User: The target is a coil containing protein from an unclassified member of the Caudoviricetes. The binder is an antibody Fv with two chains, VH and VL.
Target sequence: MKDYLAMMLDGASMIMTGNGKYHILYKGVKHELDVFDASRIRKHPSIKKSRSNVWVQRKPRFRSGAQRYF
Starting VH and VL: VH: EVQLVESGGDLVKPGGSLKLSCAASGFTFSNYGMSWVRQTPDKRLEWVATISDDGSKTYYPDTVKGRFTISRDNAKNTLYLQMSSLKSEDTAMYYCTRYMGQGNIGLGALFYWGQGTSVTVSS VL: NIMMTQSPSSLAVSAGEKVTMNCKSSQSLYDSEQKENLLAWYQQKPGQSPKLLIYWASRRISGVPDRFTGSGSGTDFTLTISSVQTEDLAVYYCHQDYNGGATTFGGGTKLEIK
The structures here, and every gain, loss or tie in binding, are computed estimates, not measurements.
Counting residues straight along each chain, take a first mutant with four mutations: VH tyrosine 32 to lysine in CDR-H1, VH asparagine 104 to phenylalanine and leucine 107 to glutamine in CDR-H3, and VL serine 62 to arginine in CDR-L2. Is this variant going to bind the target worse?

Advisor: Yes, worse, by prediction. The contacts can't say why, because neither the starting design nor this mutant settles into a trustworthy modelled position on the target. The starting design stays as the template.

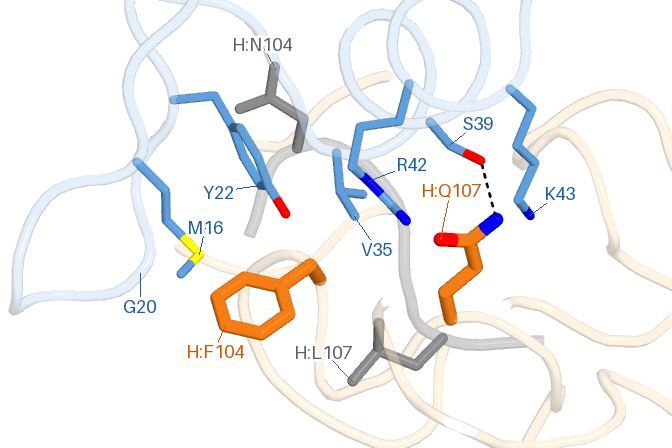
VH leucine 107 to glutamine and asparagine 104 to phenylalanine, with the old binder laid onto the new pose near target Tyr22, Arg42 and Lys43; old side chains are gray, new ones orange and target residues blue. In every panel, a dashed line is a polar contact in that particular model; the description keeps to bonds found in a majority of the models.

User: Had the designers chosen VL aspartate 97 to glycine, in CDR-L3, would the binder have held onto the target more firmly?

Advisor: Yes, far more firmly, according to the prediction. The complex now has a usable modelled pose, yet Gly97 itself makes no lasting contact with the target. With no earlier pose to compare, the contacts leave the gain unexplained. This mutant becomes the template.

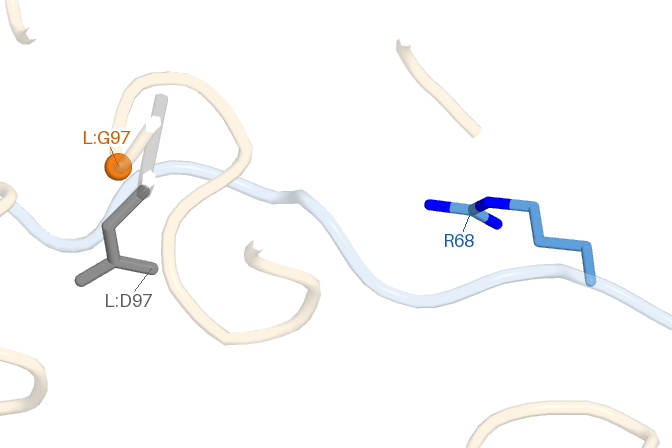
VL aspartate 97 to glycine, with target Arg68.

User: Can you tell me whether the next four together improve or worsen binding to the target: VH tyrosine 112 to arginine in CDR-H3, and VL glutamate 36 to asparagine in CDR-L1, tryptophan 56 to serine in CDR-L2 and alanine 102 to asparagine in CDR-L3?

Advisor: They worsen it, by a large predicted margin, and the modelled pose is lost. In the template, VH Tyr112 hydrogen-bonds to target Asp10 and Lys27 and packs against Asp10. VL Glu36 hydrogen-bonds to His44, while VL Trp56 covers Leu5, Leu9 and His44. VL Ala102 has no steady contact. Serine is probably too small to replace tryptophan's broad cover, but the loss can't be pinned on any one mutation. The template is unchanged.

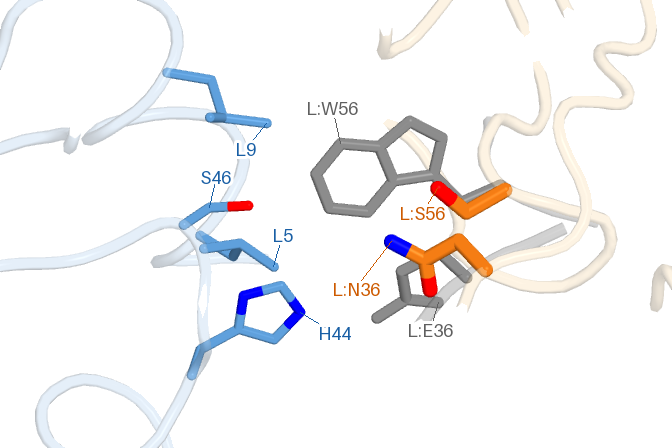
VL tryptophan 56 to serine and glutamate 36 to asparagine, with the mutant laid onto the earlier pose near target Leu5, Leu9, His44 and Ser46.

User: Now VL glutamine 34 to leucine, in CDR-L1. Is the leucine variant going to bind the target worse?

Advisor: No, much better, by prediction. Gln34 hydrogen-bonds to target Ser46; Leu34 gives that up and packs against Ser46 and Phe70 instead. A greasy side chain plausibly suits Phe70 better than a polar one. Elsewhere, VH Leu107 gains packing on Gln57, while VH Met100 loses Ala6 and VL Asp31 loses a salt bridge with Arg63. Leu34 joins Gly97 in the template.

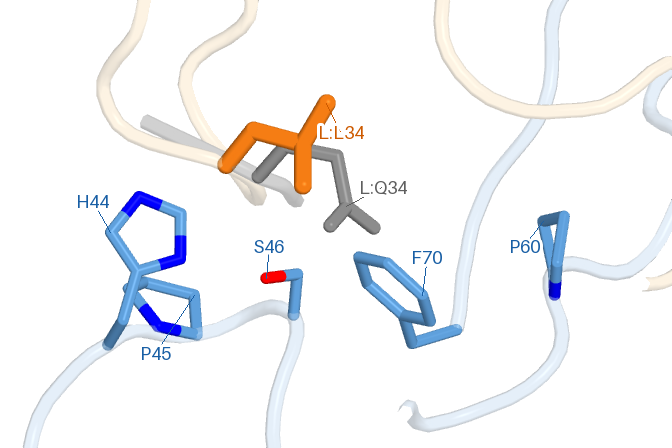
VL glutamine 34 to leucine, with target His44, Ser46, Pro60 and Phe70.

User: Back to VL position 97. Had the designers chosen glycine 97 to tyrosine, would the binder have held on more firmly?

Advisor: No, far less firmly, the prediction says. The listed contacts don't reveal why: the backbone at 97 hydrogen-bonds to target Arg68 before and after, and VH Met100 even gains packing on Ala6. Tyrosine's bulk may be poorly tolerated here, but that is only an inference. The template keeps Gly97.

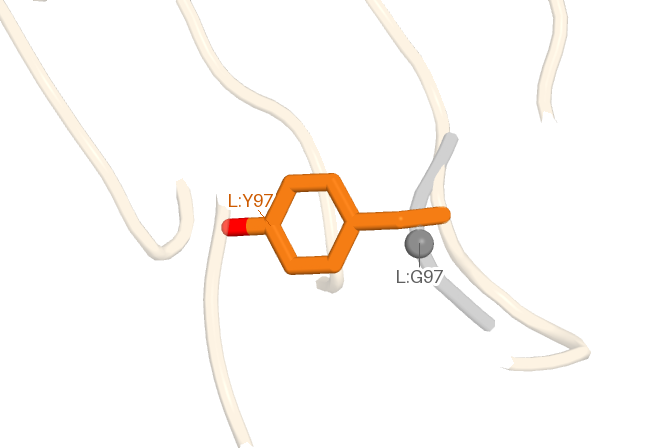
VL glycine 97 to tyrosine; no target residue is close enough to be drawn.

User: Can you tell me whether this group improves or worsens binding: VH glycine 101 to aspartate, glutamine 102 to threonine and glycine 106 to arginine, all in CDR-H3, plus VL serine 62 to leucine in CDR-L2?

Advisor: It worsens it greatly, by prediction, and no reliable pose remains. In the template, the Gly101 backbone bonds with that of target Leu9, and the backbones of Gln102 and Gly106 hydrogen-bond to Gln57 and Arg68. VL Ser62 only grazes Asp3. Arginine at 106 may be unwelcome beside the like-charged Arg68, though the four effects can't be separated. The template stands.

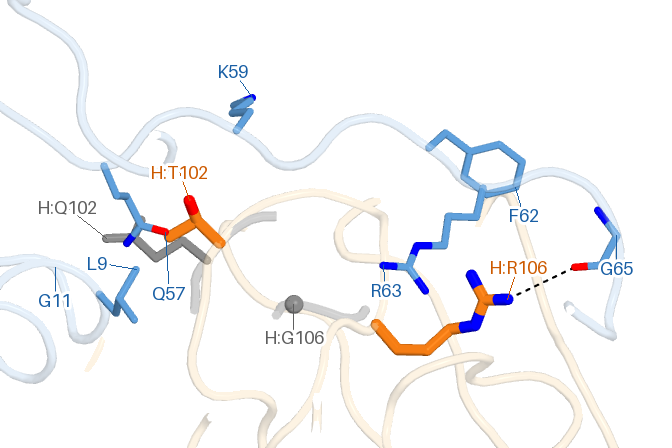
VH glutamine 102 to threonine and glycine 106 to arginine, with target Leu9, Gln57, Lys59 and Arg63.

User: Next, VH asparagine 104 to glutamine, in CDR-H3. Is the glutamine variant going to bind the target worse?

Advisor: No, about equally, by prediction. Asn104 hydrogen-bonds to the backbone of target Pro60 and packs on Phe62. Gln104 packs on Arg61 and Phe62 and hydrogen-bonds to the backbone of Phe62. Both side chains are polar amides, so one set of contacts probably stands in for the other. Asn104 stays in the template.

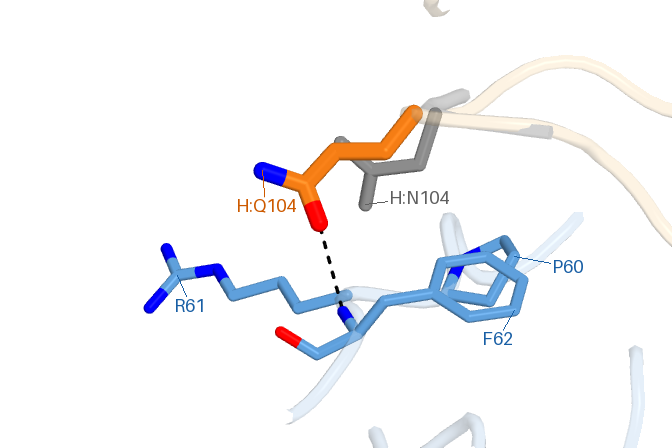
VH asparagine 104 to glutamine, with target Pro60, Arg61 and Phe62.

User: Had the designers chosen VH arginine 98 to glycine, at the start of CDR-H3, would the binder have held onto the target more firmly?

Advisor: No, far less firmly, by prediction. Arg98 forms a salt bridge with target Asp10. Glycine has no side chain to carry that charge, which likely explains much of the loss, and the mutant no longer has a dependable pose. Arg98 stays.

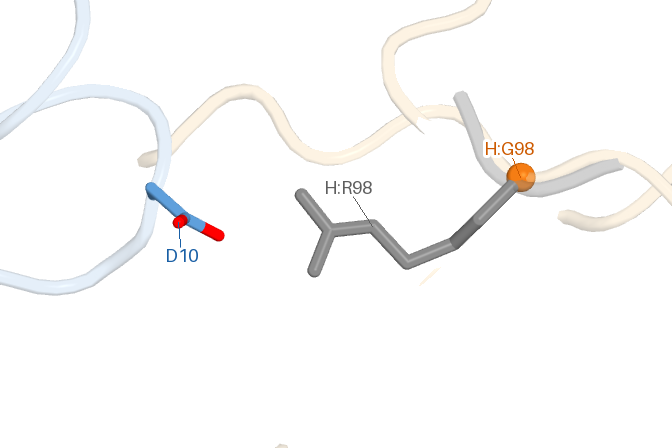
VH arginine 98 to glycine, with the mutant laid onto the earlier pose near target Asp10.

User: Can you tell me whether these four improve or worsen binding: VH tyrosine 32 to tryptophan in CDR-H1, VH tyrosine 99 to phenylalanine and isoleucine 105 to phenylalanine in CDR-H3, and VL alanine 102 to isoleucine in CDR-L3?

Advisor: They improve it, by a plain predicted margin. Tyr32 hydrogen-bonds to the backbone of target Asp10; Trp32 packs on Asp10 and Gly11 instead. Ile105 packs on Phe62, whereas Phe105 covers Phe62 and Gln67 and adds a backbone hydrogen bond to Gln67. VH 99 and VL 102 touch nothing steadily either way. VH Tyr59 also gains a hydrogen bond to the backbone of Gly65. The larger aromatic surfaces may help, but no single mutation can take the credit. All four enter the template.

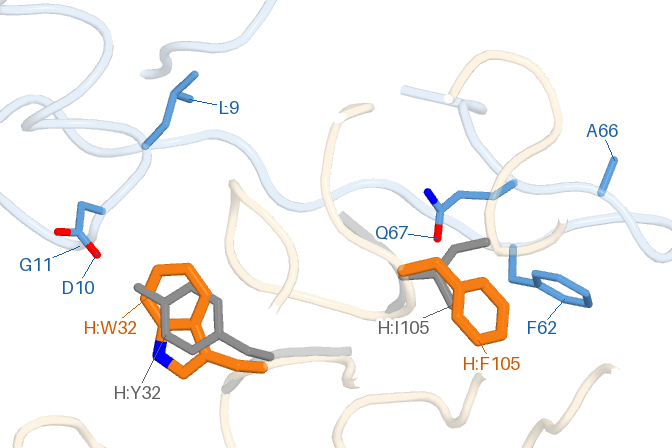
VH tyrosine 32 to tryptophan and isoleucine 105 to phenylalanine, with target Asp10, Gly11, Phe62 and Gln67.

User: On that template, take VH methionine 100 to arginine in CDR-H3, with VL tyrosine 55 to valine in the framework, serine 62 to valine in CDR-L2 and glycine 100 to histidine in CDR-L3. Is this variant going to bind the target worse?

Advisor: Yes, much worse, by prediction, with the pose lost. VH Met100 packs on target Leu9. VL Tyr55 hydrogen-bonds to Asp3 and to the backbone of Ala6, packing on both residues. VL Ser62 and Gly100 make only marginal contact. Valine can't form tyrosine's side-chain hydrogen bonds, a likely part of the damage, but the mutations aren't tested apart. The template is unchanged.

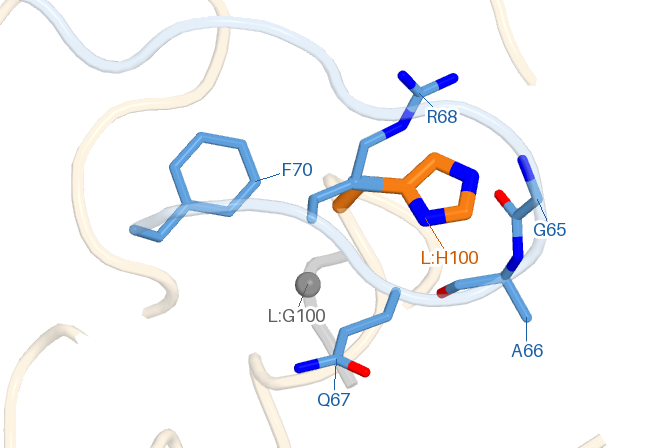
VL glycine 100 to histidine, with target Ala66, Gln67, Arg68 and Phe70.

User: Had the designers chosen VH glycine 101 to asparagine alone, in CDR-H3, would the binder have held on more firmly?

Advisor: No, less firmly, by prediction. Gly101's backbone bond with target Leu9 gives way to side-chain packing on Leu9. VH Asn104 loses the Pro60 backbone, VH Leu107 loses Gln57 and VL Lys35 loses Pro45. New contacts appear too, from VH Lys57 to the Arg63 backbone, Met100 to Ala6 and Gln102 to Gln57. The added side chain probably disturbs a spot that suits glycine. Gly101 stays.

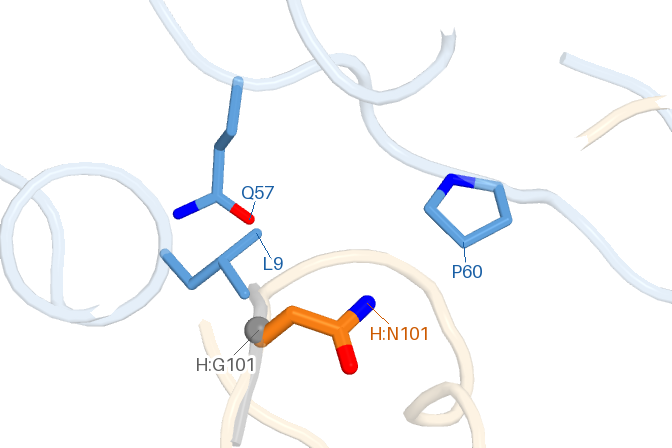
VH glycine 101 to asparagine, with target Leu9, Gln57 and Pro60.

User: Can you tell me whether VL glutamate 33 to aspartate, in CDR-L1, improves or worsens binding?

Advisor: Neither; it looks neutral in the prediction. Glu33 packs on target Tyr69 and Phe70, and the shorter Asp33 keeps only Phe70. The charge is the same, and the lost Tyr69 contact seems to matter little. The template keeps Glu33.

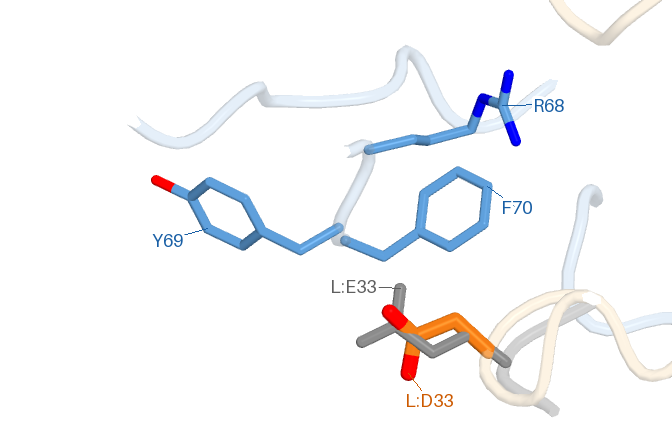
VL glutamate 33 to aspartate, with target Arg68, Tyr69 and Phe70.

User: What about VL glycine 97 to aspartate, restoring the starting residue in CDR-L3? Is it going to bind the target worse?

Advisor: No, about equally, by prediction. The backbone hydrogen bond to target Arg68 remains, and Asp97 adds a salt bridge with Arg68, as opposite charges would allow. VL Gly100 also gains a backbone bond with Ala66, while VH Tyr59 trades its hydrogen bond to the Gly65 backbone for packing on Ala66. None of this yields a predicted net gain, so Gly97 stays.

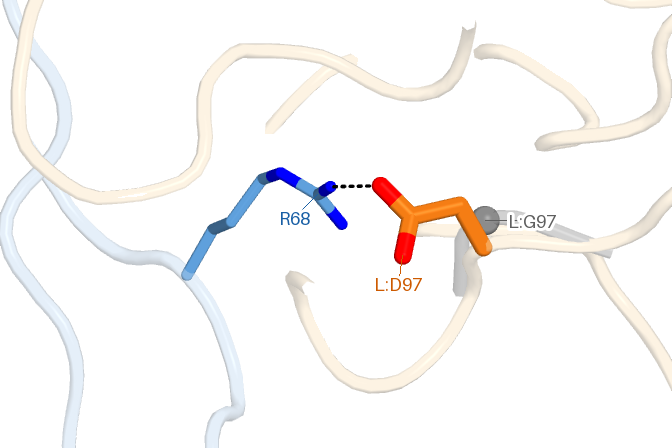
VL glycine 97 to aspartate, with target Arg68.

User: Had the designers chosen VH phenylalanine 111 to aspartate, in CDR-H3, would the binder have held on more firmly?

Advisor: No, less firmly, by prediction. Phe111 packs on target Asp10; Asp111 sets a second negative charge near it, and the two probably repel. VH Tyr112 also loses its packing on Asp10. The template keeps Phe111.

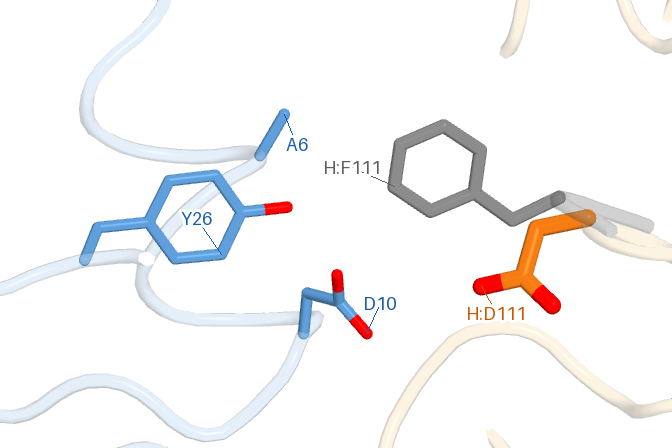
VH phenylalanine 111 to aspartate, with target Ala6, Asp10 and Tyr26.

User: Can you tell me whether VL glutamate 36 to glutamine, in CDR-L1, improves or worsens binding?

Advisor: It worsens it, and the predicted drop is large. Glu36 hydrogen-bonds to target His44 and packs on it; Gln36 holds nothing steadily. The negative charge likely matters beside His44, since glutamine is almost the same size. VH Tyr59 and Asn104 lose their hydrogen bonds to the backbones of Gly65 and Pro60, and VL Leu34 loses Ser46. A new salt bridge from VL Arg59 to Asp3 doesn't make up for it. Glu36 stays.

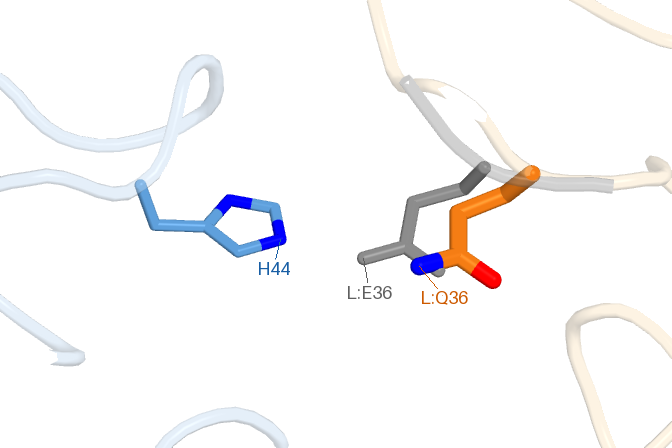
VL glutamate 36 to glutamine, with target His44.

User: Next is VH tyrosine 59 to phenylalanine, in CDR-H2. Is the phenylalanine variant going to bind the target worse?

Advisor: No, about equally, by prediction. Tyr59 packs on target Phe62 and hydrogen-bonds to the Gly65 backbone. Phe59 lacks the hydroxyl, loses both contacts and only skims Ala66. Those contacts therefore seem to add little to the predicted affinity. The template keeps Tyr59.

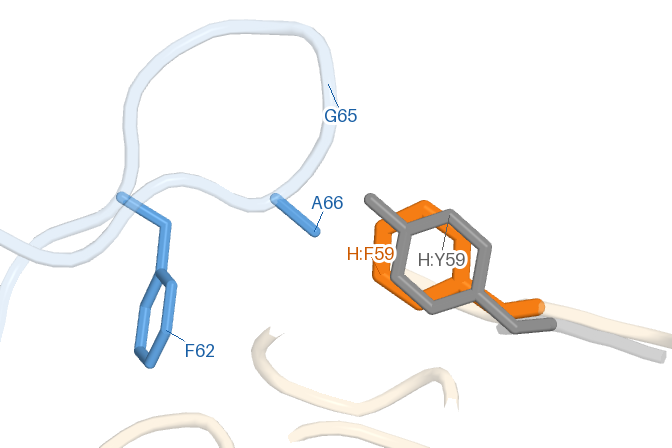
VH tyrosine 59 to phenylalanine, with target Phe62, Gly65 and Ala66.

User: Had the designers chosen four VH mutations, tryptophan 32 to valine in CDR-H1 with glycine 101 to serine, glutamine 102 to arginine and leucine 107 to isoleucine in CDR-H3, would the binder have held on more firmly?

Advisor: No, far less firmly, by prediction. Trp32 leaves target Asp10 and Gly11, and Val32 finds no steady contact, perhaps because it is so much smaller. Ser101 swaps its backbone bond with Leu9 for packing. Arg102 keeps the backbone bond to Gln57 and gains Leu9 and Gly11, but loses Lys59. Ile107 leaves Gln57 and Pro60 for Phe70. VH Tyr59 and Asn104 lose their hydrogen bonds, and VL Glu33 loses Phe70. The blame is shared, and the template holds.

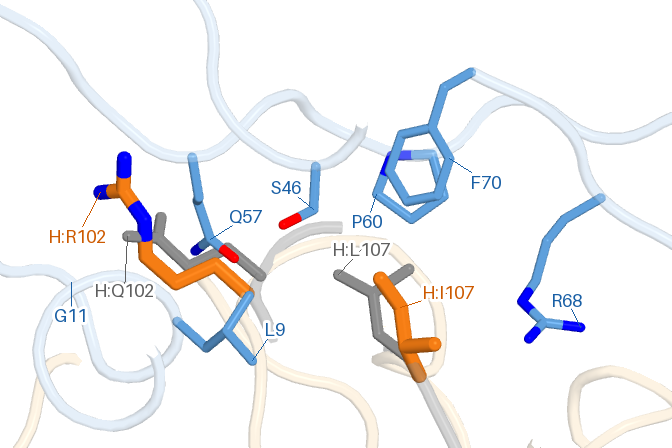
VH glutamine 102 to arginine and leucine 107 to isoleucine, with target Leu9, Gly11, Gln57 and Phe70.

User: Can you tell me whether another VH group improves or worsens binding: tryptophan 32 to tyrosine in CDR-H1, with glutamine 102 to tyrosine, phenylalanine 105 to tyrosine and leucine 107 to proline in CDR-H3?

Advisor: It worsens it, again by a large predicted margin, and the binder shifts on the target. Tyr32 hydrogen-bonds to the Gly11 backbone in place of tryptophan's packing. Tyr102 spreads over Gln57, Arg58, Lys59 and Pro60. Tyr105 moves from Phe62 and Gln67 to Arg58 and Pro60, and Pro107 moves to Leu9. Proline's rigidity may contribute to the shift, but the mutations can't be told apart. The template survives intact.

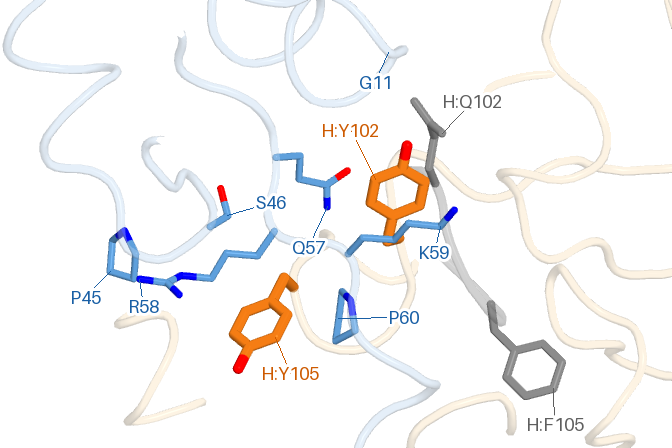
VH glutamine 102 to tyrosine and phenylalanine 105 to tyrosine, with target Gln57, Arg58, Lys59 and Pro60.

User: Which design is best overall, then?

Advisor: The last template, predicted to bind far better than the starting design. It carries VH Trp32, Phe99 and Phe105, and VL Leu34, Gly97 and Ile102.
Final VH and VL: VH: EVQLVESGGDLVKPGGSLKLSCAASGFTFSNWGMSWVRQTPDKRLEWVATISDDGSKTYYPDTVKGRFTISRDNAKNTLYLQMSSLKSEDTAMYYCTRFMGQGNFGLGALFYWGQGTSVTVSS VL: NIMMTQSPSSLAVSAGEKVTMNCKSSQSLYDSELKENLLAWYQQKPGQSPKLLIYWASRRISGVPDRFTGSGSGTDFTLTISSVQTEDLAVYYCHQGYNGGITTFGGGTKLEIK

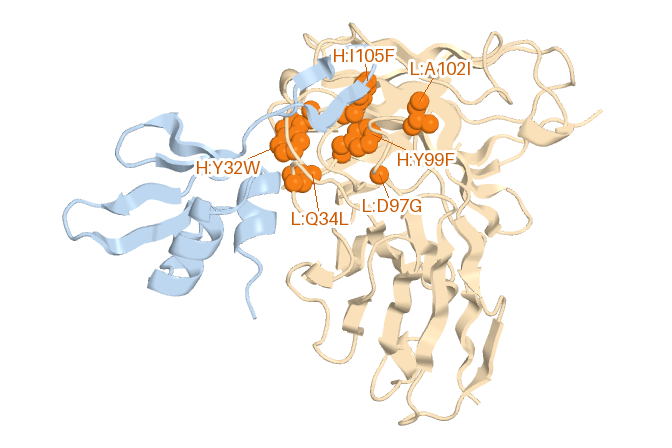
The whole final complex, with the target in pale blue, the binder in pale orange and the side chains that differ from the start as orange spheres.

User: What does this target want from a binder?

Advisor: The predictions favor a positive charge at VH 98 to meet target Asp10, and an uncharged aromatic at VH 111 beside it; avoid a negative charge there. At VL 36 they favor glutamate facing His44, and even glutamine costs a lot. VL 34 favors greasy leucine against Ser46 and Phe70. VH 101 is best left as glycine, next to Leu9. VL 97 accepts glycine or, in the later template, aspartate, but not bulky tyrosine.

Other advice is less certain, because the mutations were tested only in groups. Large aromatics at VH 32 and 105 look favorable over Asp10, Gly11, Phe62 and Gln67. It also seems prudent to keep VH Tyr112, VL Tyr55 and VL Trp56, which hold the stretch from Asp3 to Asp10 along with Lys27 and His44, and VH Met100, Gln102, Gly106 and Leu107. VH 59, VH 104 and VL 33 tolerate close relatives of their present residues. Finally, a new contact is no guarantee of a predicted gain: several mutants here pick one up and still fare worse.